# Antibody Fv against a CsbD family protein

The target is a CsbD family protein from Hyphomicrobiales, and the chain modelled here may be one domain of it. The family takes its name from a bacterial protein linked to the general stress response. All structures and all binding outcomes on this page are computed, and nothing has been measured.

Target sequence: MDWNRVEGNWKQIKGKVKEQWGRLTDDDLDVIAGKRDQLEGKIQDRYGLEKDRVRTEIDEWYKRQGW

The binder is an antibody Fv made of a heavy chain variable domain (VH) and a light chain variable domain (VL). Residues are numbered sequentially along each chain, not by an antibody scheme.

Starting design: VH: QVQLLESGAVLARPGTSVKISCKASGFTLRMTFMHWVKQRPGQGLEWIGGNLPGFGKTMYDPKFQGRVTITADTSTSTVFMELSSLRSEDTAVYYCAREGDGNIAYWGQGTLVTVSS VL: DIQMTQSPSSLSASVGDRVTITCKASQDIKKFLSWYQQKPEKAPKSLIYYADNLEDGVPSRFSGSGSGTDYTLTISSLQPEDFATYYCLQSNAPPWTFGGGTKVEIK

Computed backbone of the complex, before any changes:
């Protein structure tokens, strides 16, 4: 996993993030700014899930993108 | 294309139960909150509850707690709502719906439940 | 529970009029407010989410605004197809709660 690619291309990628996690607001996406820890925290807050579960979902989502 | 297809109309007697199914297509049921909304004839919309299928997370409005059970079968992409101890005020259209961007973005066609003695 | 007070409960307006519908929450809902249109015998249709984001395919004459406890749906130039009942929904905290609805009738 190369999360640096996500951070460096956040403007192009954030739409796919919002498509997967519709509870994230546009304001949330601005705060996240492509940083993995911020994404984990916002998904945890909006979905009421534990961090280990959120990390698994992000990892599986990243794999499906074929990056 | 997101589609939600609910089971057909039900005529029920007071004190019995009804279980409505909602078949989802065009999206992955996992990581998607599903909702149920009640509308009595000529009345407004009332949120019953929702769930996050595959995670065992379920929420109910306290007014329905104890009489409503929301479940899902992710292998068939189907969500269920069971309402027990039916009363006349349960006569309503029941909508299955998919959460979108923190809202209820996609709605099923509605299931009419009629409770009569 | 968060109470949503929607006003007016009904209104009559002419084609071309500017229509304004308001929802007031009993506490801060942090822009987690959405708007719905419902025509008779039909499921509701999502118009606006997160207070001011227009859903795809919704005409630009619809707009939303507000923050905190006060939110507004505006139809800038009412059209014949806008005859419907409108609802707000707060999704900040369970139980999610709808406003009582606003029936828009065309004169």
């Amino acid at each position: 996993m190369d999360w640096n690619r996500v951070e460096g291309n956040w403007k192009q990628i954030k739409g796919k993030v919002k498509e997967q996690w519709g509870r994230l607001t546009d304001d949330d996406l601005d705060v996240i700014a492509g940083k993995r820890d911020q994404l984990e925290g916002k998904i945890q807050d909006r979905y009421g899930l534990e961090k280990d579960r959120v990390r698994t979902e992000i990892d599986e989502w990243y794999k499906r993108q074929g990056w | 294309q997101v589609q939600l297809l609910e089971s057909g109309a039900v005529l029920a007697r007071p004190g019995t139960s009804v279980k409505i199914s909602c078949k989802a297509s065009g999206f992955t049921l996992r990581m998607t909150f599903m909702h149920w909304v009640k509308q009595r004839p000529g009345q407004g919309l009332e949120w019953i509850g929702g769930n996050l299928p595959g995670f065992g997370k379920t929420m109910y409005d306290p007014k329905f707690q104890g009489r409503v059970t929301i479940t899902a079968d992710t292998s068939t992409s189907t969500v269920f709502m069971e309402l027990s101890s039916l009363r006349s005020e349960d006569t309503a259209v029941y909508y299955c719906a998919r959460e979108g961007d923190g809202n209820i973005a996609y709605w099923g066609q509605g299931t009419l439940v009629t409770v009569s003695s | 529970d968060i109470q949503m007070t929607q006003s007016p409960s009904s209104l009559s307006a002419s084609v071309g009029d500017r229509v304004t519908i308001t929802c007031k929450a009993s506490q801060d809902i942090k822009k987690f407010l959405s708007w719905y249109q419902q025509k008779p015998e039909k499921a509701p249709k999502s118009l606006i989410y997160y207070a001011d984001n227009l859903e795809d395919g919704v005409p630009s004459r619809f707009s939303g605004s507000g923050s905190g406890t006060d939110y507004t749906l505006t139809i800038s130039s009412l059209q014949p197809e806008d005859f419907a009942t409108y609802y707000c929904l707060q999704s900040n905290a369970p139980p999610w709660t709808f406003g009582g609805g606003t029936k828009v009738e065309i004169k």

## The site

The site combines helical target residues, among them K18, E19, Q20, R46, Y47, R53, E57 and R64, with loop residues W21, G22, R23, T25, G48 and L49. It is rich in charge, with a small greasy patch at Y47 and L49.

In the starting design, VH covers most of this. M31 and F33 in CDR-H1 lie on Y47, with M31 also reaching L49 and E57 and F33 reaching R23. R30 forms salt bridges with E57 and E60. In CDR-H2, L52 and F55 cover L49, F55 extends to R53 and E57, and K57 sits on G48. In CDR-H3, E99 pairs with R23 and D101 with K18. From VL, F32 contacts T25 and R46, while Y50 contacts T25 and hydrogen-bonds to D27.

Each trial replaces one or two residues in the working design, which changes only when a variant is predicted to be better.

## CDR-H1 and CDR-H2 over Y47 and L49

Trial 1 makes two replacements, VH F33I and VL Y50F. The binder bearing F33I + Y50F is predicted to underperform the working design by a wide margin, so the start stays. F33 covers target R23 and Y47, and Y50 touches T25 and bonds to D27. Isoleucine lacks the aromatic ring, and phenylalanine lacks the hydroxyl. The new pose is too uncertain to read, and the two effects cannot be separated.

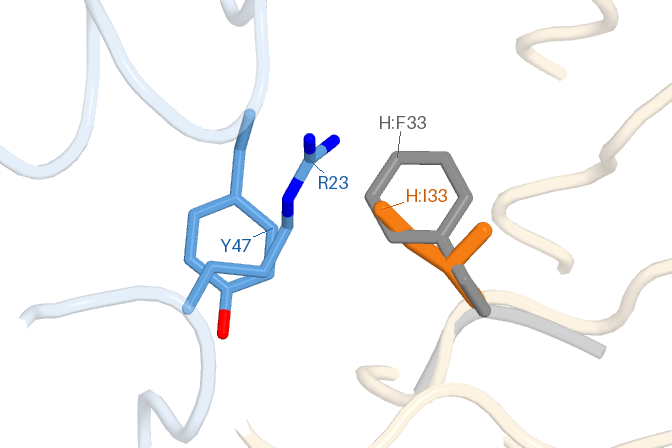
Close-up of VH F33I with target residues R23 and Y47; the old side chain is gray, the new one orange and the target blue. The close-ups each come from a single predicted structure, whose polar contacts are dashed; the text goes by what most predictions agree on, which may be fewer bonds.

Trial 2 pairs VH F33M with VH F55Q. The F33M + F55Q variant of the binder loses a great deal of affinity in the prediction, and the working design is unchanged. F55 normally spans target L49, R53 and E57. Glutamine is polar and a poorer partner for L49, which may contribute, but F33 changes too and the modelled pose is unreliable.

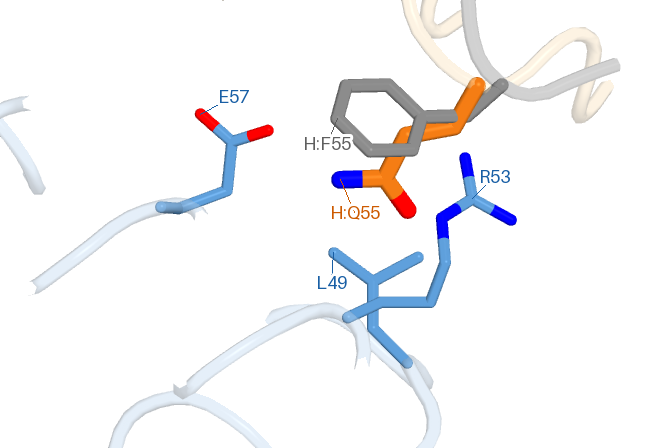
Close-up of VH F55Q, laid onto the earlier design's pose, with target residues L49, R53 and E57.

Trial 3 is a single replacement, VH L52F. Compared with the working design, L52F is predicted to reduce affinity for the target sharply, and it is not kept. L52 rests on target L49. Phenylalanine is also hydrophobic but bulkier, so the likely problem is room rather than polarity. No dependable pose is available to confirm this.

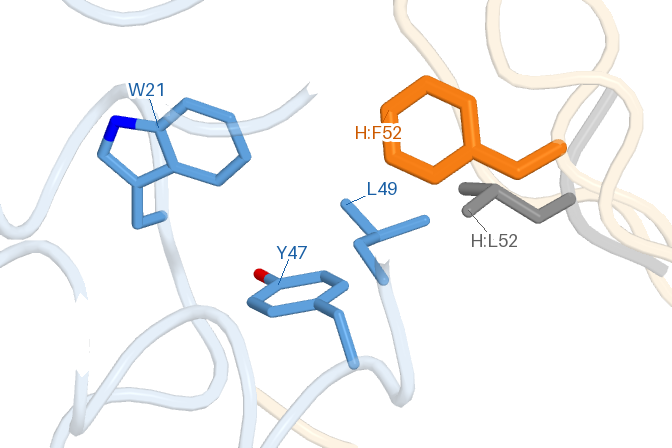
Close-up of VH L52F with target residues W21, Y47 and L49.

Trial 4 joins VH M31E and VH F33Q. M31E + F33Q / the target: strongly unfavorable, by prediction, and the start remains the working design. M31 covers target Y47, L49 and E57, and F33 covers R23 and Y47. The pair swaps two hydrophobic side chains for a charged and a polar one, and glutamate also brings negative charge near E57. Either change could be to blame, and the new contacts cannot be read.

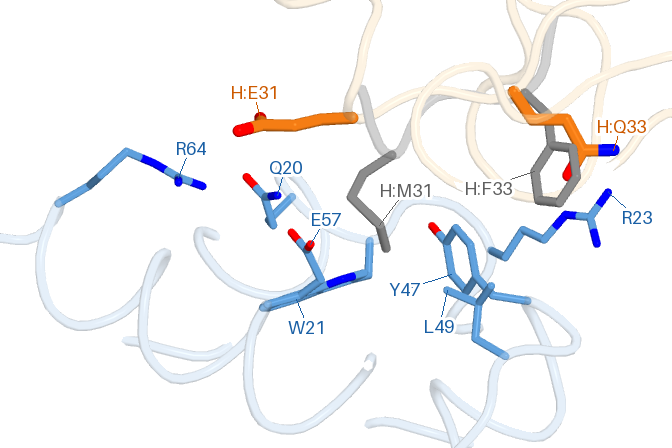
Close-up of VH M31E and F33Q, laid onto the earlier design's pose, with target residues Q20, W21, R23, Y47, L49, E57 and R64.

## CDR-H3, CDR-H2 and the VL edge

Trial 5 combines VH G102E with VL Y49Q. If we introduce G102E + Y49Q, what the prediction shows is looser binding, and the working design stands. G102 only grazes target G22 and R23, and Y49, a framework residue, has no lasting contact. Glutamate might have been expected to suit R23, yet the model settles on no clear pose, so the contacts do not explain the result.

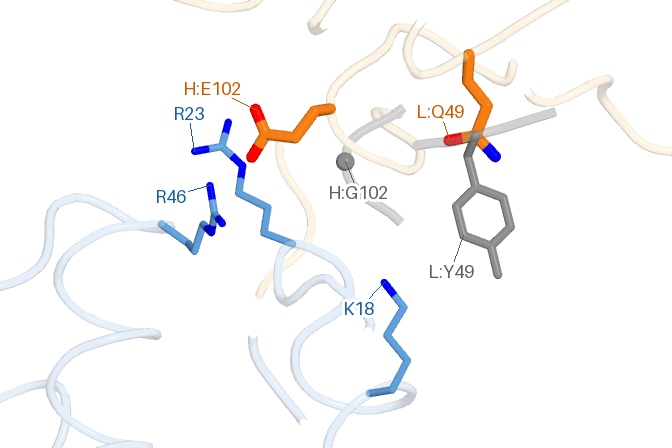
Close-up of VH G102E and VL Y49Q with target residues K18, R23 and R46.

Trial 6 places VH L52F beside VH F55Y. The interface with the target after L52F + F55Y is plausibly much less stable, according to the prediction, and neither replacement is carried forward. L52F is already predicted to be very harmful alone, so this trial says little about tyrosine at 55, where F55 meets target L49, R53 and E57. The pose is again unclear.

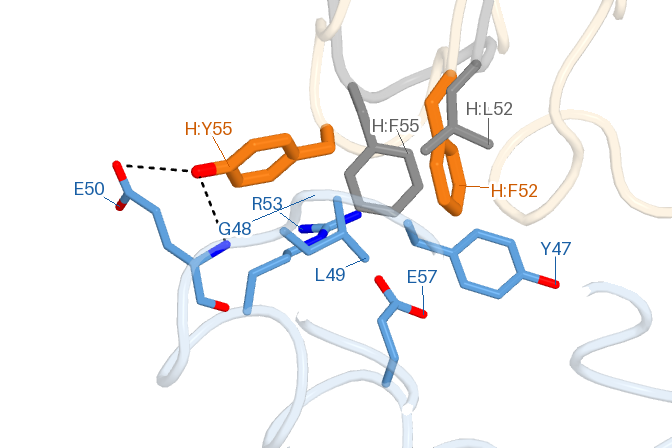
Close-up of VH F55Y and L52F with target residues Y47, G48, L49, E50, R53 and E57.

Trial 7 tests VH F55L alone. The binder bearing F55L is predicted to underperform the working design, which is retained. Here the contacts can be read: leucine still lies on target R53 but gives up L49 and E57. Its smaller, non-aromatic side chain probably covers less of the surface.

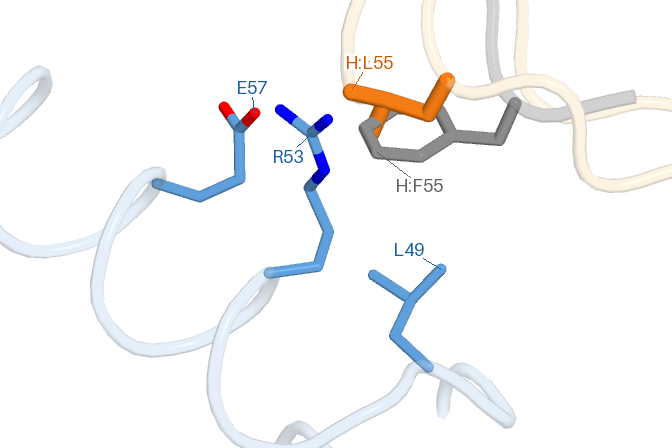
Close-up of VH F55L with target residues L49, R53 and E57.

Trial 8 brings together VH R30S and VH F55W. The R30S + F55W variant of the binder loses affinity in the prediction, leaving the start in place. Serine has no charge with which to replace the R30 salt bridges to target E57 and E60. Tryptophan keeps an aromatic group at 55 but is larger. With no trustworthy pose, the loss cannot be assigned to either.

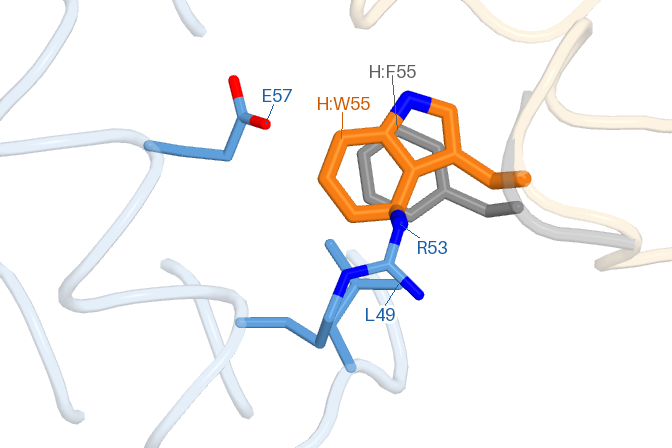
Close-up of VH F55W with target residues L49, R53 and E57.

Trial 9 turns to VL with Y50D alone. Compared with the working design, Y50D is predicted to reduce affinity for the target, and Y50 is kept. Tyrosine covers target T25 and hydrogen-bonds to D27. Aspartate is smaller and carries the same negative charge as D27, a plausible source of repulsion, though the pose is not settled.

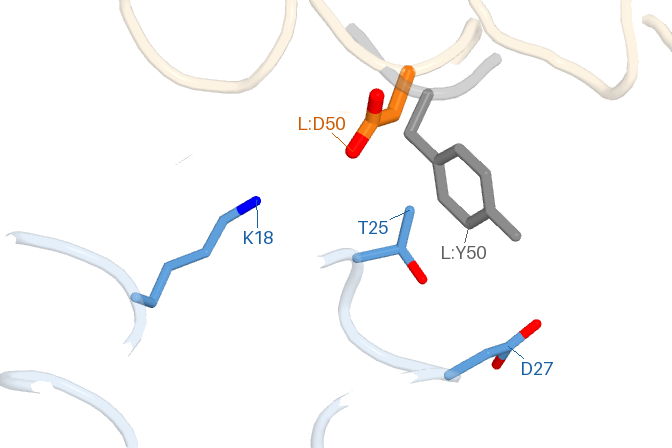
Close-up of VL Y50D with target residues K18, T25 and D27.

Trial 10 examines VH F33V by itself. F33V / the target: unfavorable, by prediction, and the start is still the working design. Valine leaves only slight contact with target R23 and Y47, where phenylalanine covers both. The smaller side chain without a ring likely fills the space poorly.

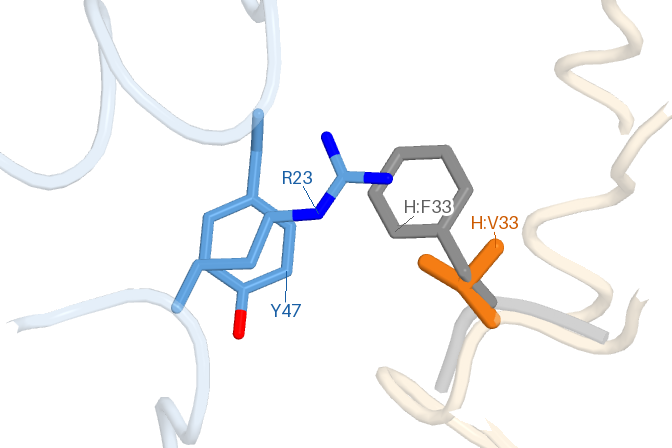
Close-up of VH F33V with target residues R23 and Y47.

## The CDR-H3 tip near K18, G22 and R23

Trial 11 introduces VH L29Y and VH G100Y. If we introduce L29Y + G100Y, what we see in the prediction is tighter binding, and both replacements enter the working design. Y100 now lies against target K18 and G22, which G100 did not cover, and the backbone of D101 gains a hydrogen bond with the backbone of G22. Y29 has no steady contact, and M31 lets go of L49. The larger side chain at 100 may help, but the pair is not separated.

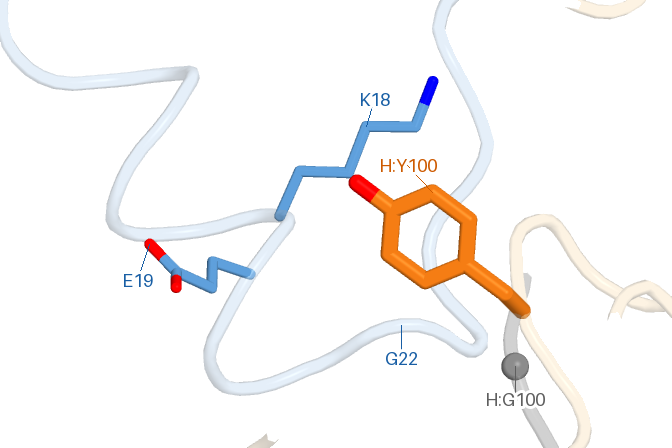
Close-up of VH G100Y with target residues K18, E19 and G22.

Trial 12 replaces that new tyrosine, with VH Y100D, and adds VH G102L. The interface with the target after Y100D + G102L is plausibly more stable, by prediction, so both are carried forward. D100 has no steady contact, so the tyrosine's packing is evidently not essential. L102 settles on R23, which G102 merely brushed, and this added coverage may outweigh what is lost, including the L52 contact with Y47.

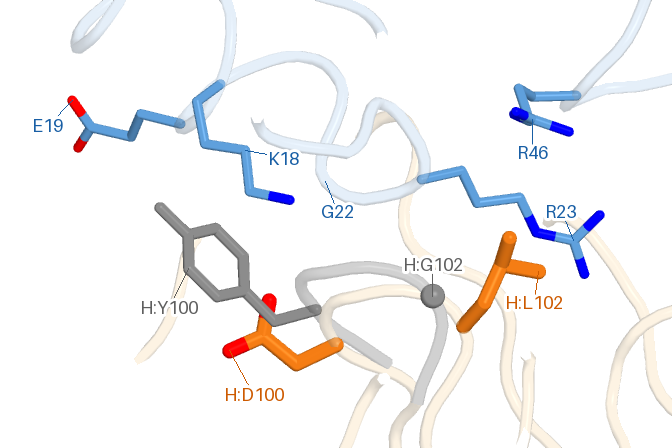
Close-up of VH G102L and Y100D with target residues K18, E19, G22, R23 and R46.

## F33, Y50 and CDR-H2 again

Trial 13 couples VH F33G with VL Y50K. The binder bearing F33G + Y50K is predicted to underperform the working design by far, and neither is kept. Glycine has no side chain to cover target R23 and Y47, a likely part of the loss. Y50, which now rests on T25, changes as well, and the resulting pose is not dependable.

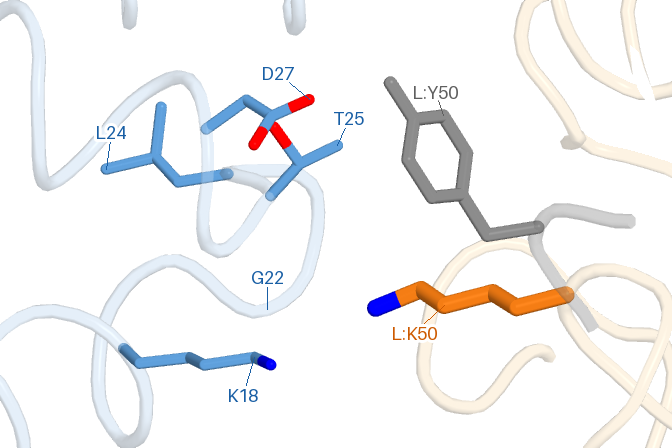
Close-up of VL Y50K with target residues K18, G22, L24, T25 and D27.

Trial 14 alters CDR-H2 with VH L52I and VH K57L. The L52I + K57L variant of the binder loses much affinity in the prediction, and the working design holds. I52 moves from target L49 to Y47, while L57 takes up L49. Leucine cannot replace the hydrogen bond from the K57 side chain to the backbone of G48, a probable cost. Several contacts appear elsewhere, including Y29 on R64, so contact gains alone do not predict the outcome.

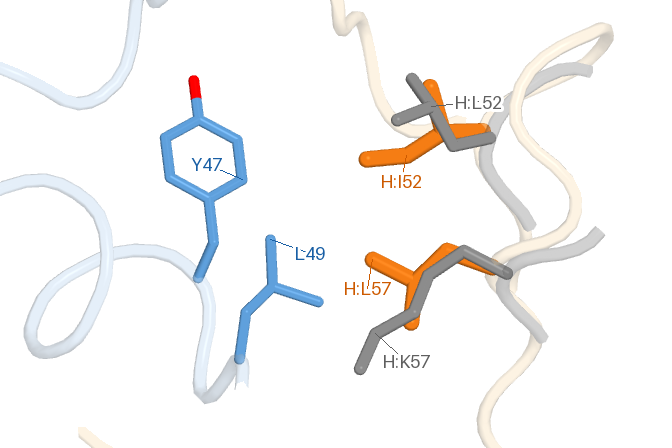
Close-up of VH K57L and L52I, with the old binder laid onto the new pose, and target residues Y47 and L49.

## The VL side of R23 and the rim of the site

Trial 15 is one replacement, VL S91D. Compared with the working design, S91D is predicted to enhance affinity for the target, and it is carried forward. S91 has no steady contact, whereas D91 forms a salt bridge with target R23 and a backbone hydrogen bond to it. Opposite charges give a simple likely reason. In VH, Y29 and R30 also gain contacts with Q20, R64 and E19, while F55 leaves L49.

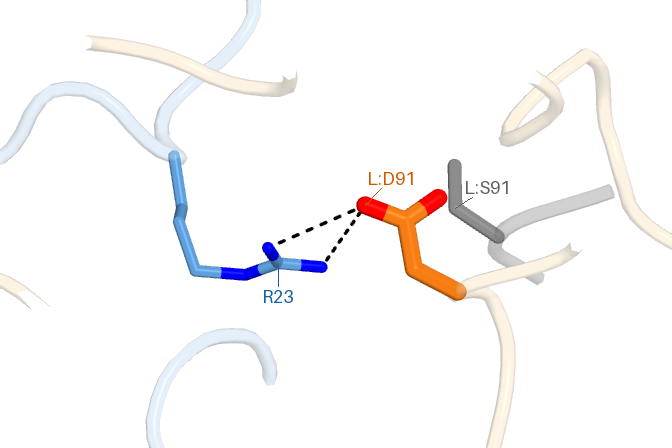
Close-up of VL S91D with target residue R23.

Trial 16 adjusts CDR-H2 with VH G56S and VH K57R. G56S + K57R / the target: no clear effect, by prediction, and the working design keeps G56 and K57. The R57 side chain still bonds to the backbone of target G48, adds Y47, and stays on G48 and L49. Arginine probably substitutes well because it is also long and positively charged. S56 loses a slight contact with R53.

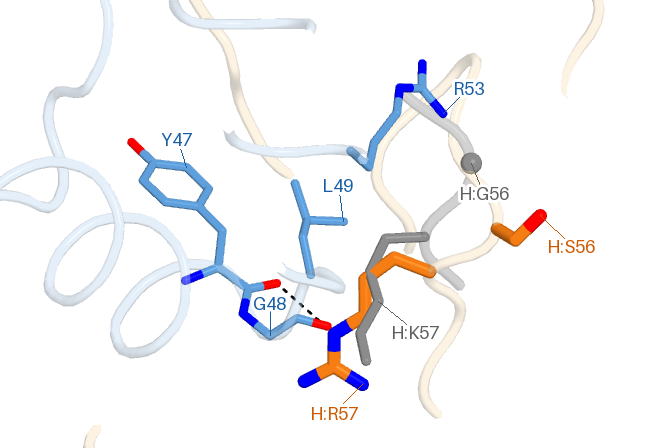
Close-up of VH K57R and G56S with target residues Y47, G48, L49 and R53.

Trial 17 enlarges a VL ring with F32W. If we introduce F32W, what the prediction shows is looser binding, and F32 stays. W32 keeps target T25 and R46 and adds R23, but VL W96 leaves R23 and VH D101 leaves G22. The bulkier ring may disturb its neighbours.

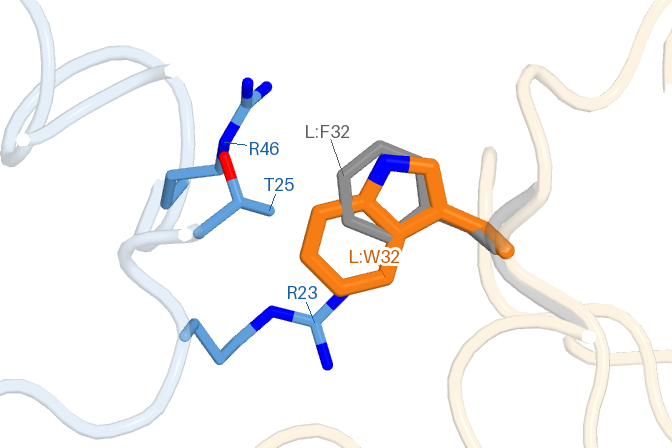
Close-up of VL F32W with target residues R23, T25 and R46.

Trial 18 unites VH R30L and VL W96Y. The interface with the target after R30L + W96Y is plausibly far less stable, by prediction, and neither is adopted. The R30 side chain bonds to the backbone of target E19 and covers E19 and Q20, whereas L30 holds nothing steadily. Y96 swaps packing on R23 for a hydrogen bond, and D91 loses its salt bridge there. The uncharged leucine cannot replace arginine's polar contact, but the shares of the two changes are unknown.

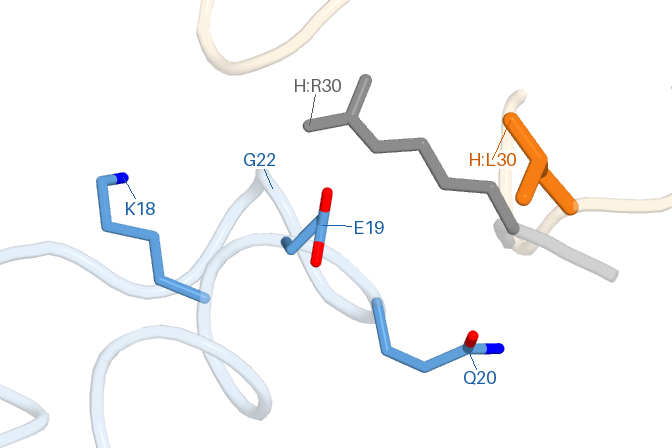
Close-up of VH R30L with target residues K18, E19, Q20 and G22.

## The final complex

The best design overall is the one reached in trial 15. It carries VH L29Y, G100D and G102L with VL S91D, and is predicted to bind far better than the start.

Final design: VH: QVQLLESGAVLARPGTSVKISCKASGFTYRMTFMHWVKQRPGQGLEWIGGNLPGFGKTMYDPKFQGRVTITADTSTSTVFMELSSLRSEDTAVYYCAREDDLNIAYWGQGTLVTVSS VL: DIQMTQSPSSLSASVGDRVTITCKASQDIKKFLSWYQQKPEKAPKSLIYYADNLEDGVPSRFSGSGSGTDYTLTISSLQPEDFATYYCLQDNAPPWTFGGGTKVEIK

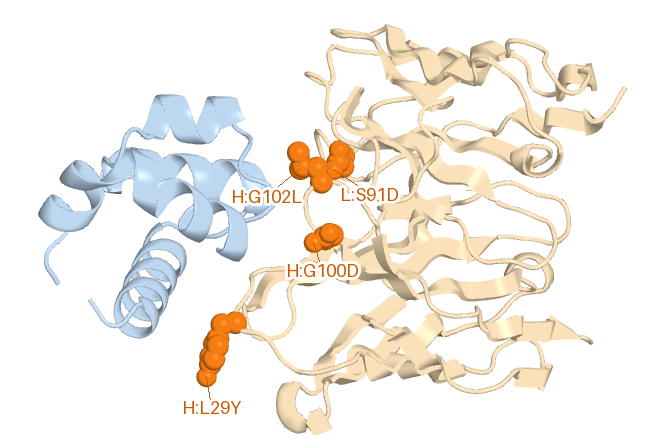
The whole final complex, with the target in pale blue, the binder in pale orange and the side chains that differ from the start as orange spheres.

## What this target wants from a binder

The predictions favor a hydrophobic VH face over Y47 and L49. F33 is the firmest lesson: valine alone weakens the predicted binding, and every other replacement there also does badly, though always with a partner. An aromatic ring is the safe choice. At 55, phenylalanine is preferred to leucine, while tyrosine and tryptophan remain unresolved. L52 should not become phenylalanine, and M31 is best left hydrophobic, on less certain evidence.

Around this face, the predictions favor long, positively charged side chains at 30 and 57, although the evidence comes from paired replacements. Arginine seems an acceptable stand-in for K57.

R23 is the anchor on the other side. It suits an acidic residue at VL 91, supported by a single replacement, and probably a leucine at VH 102. VH E99 also pairs with it. On the VL edge, F32 is preferred to tryptophan and Y50 to aspartate.

What to avoid is extra bulk at VH 52 or VL 32, loss of the ring at VH 33, and negative charge near D27. The separate values of VH Y29 and D100 remain open.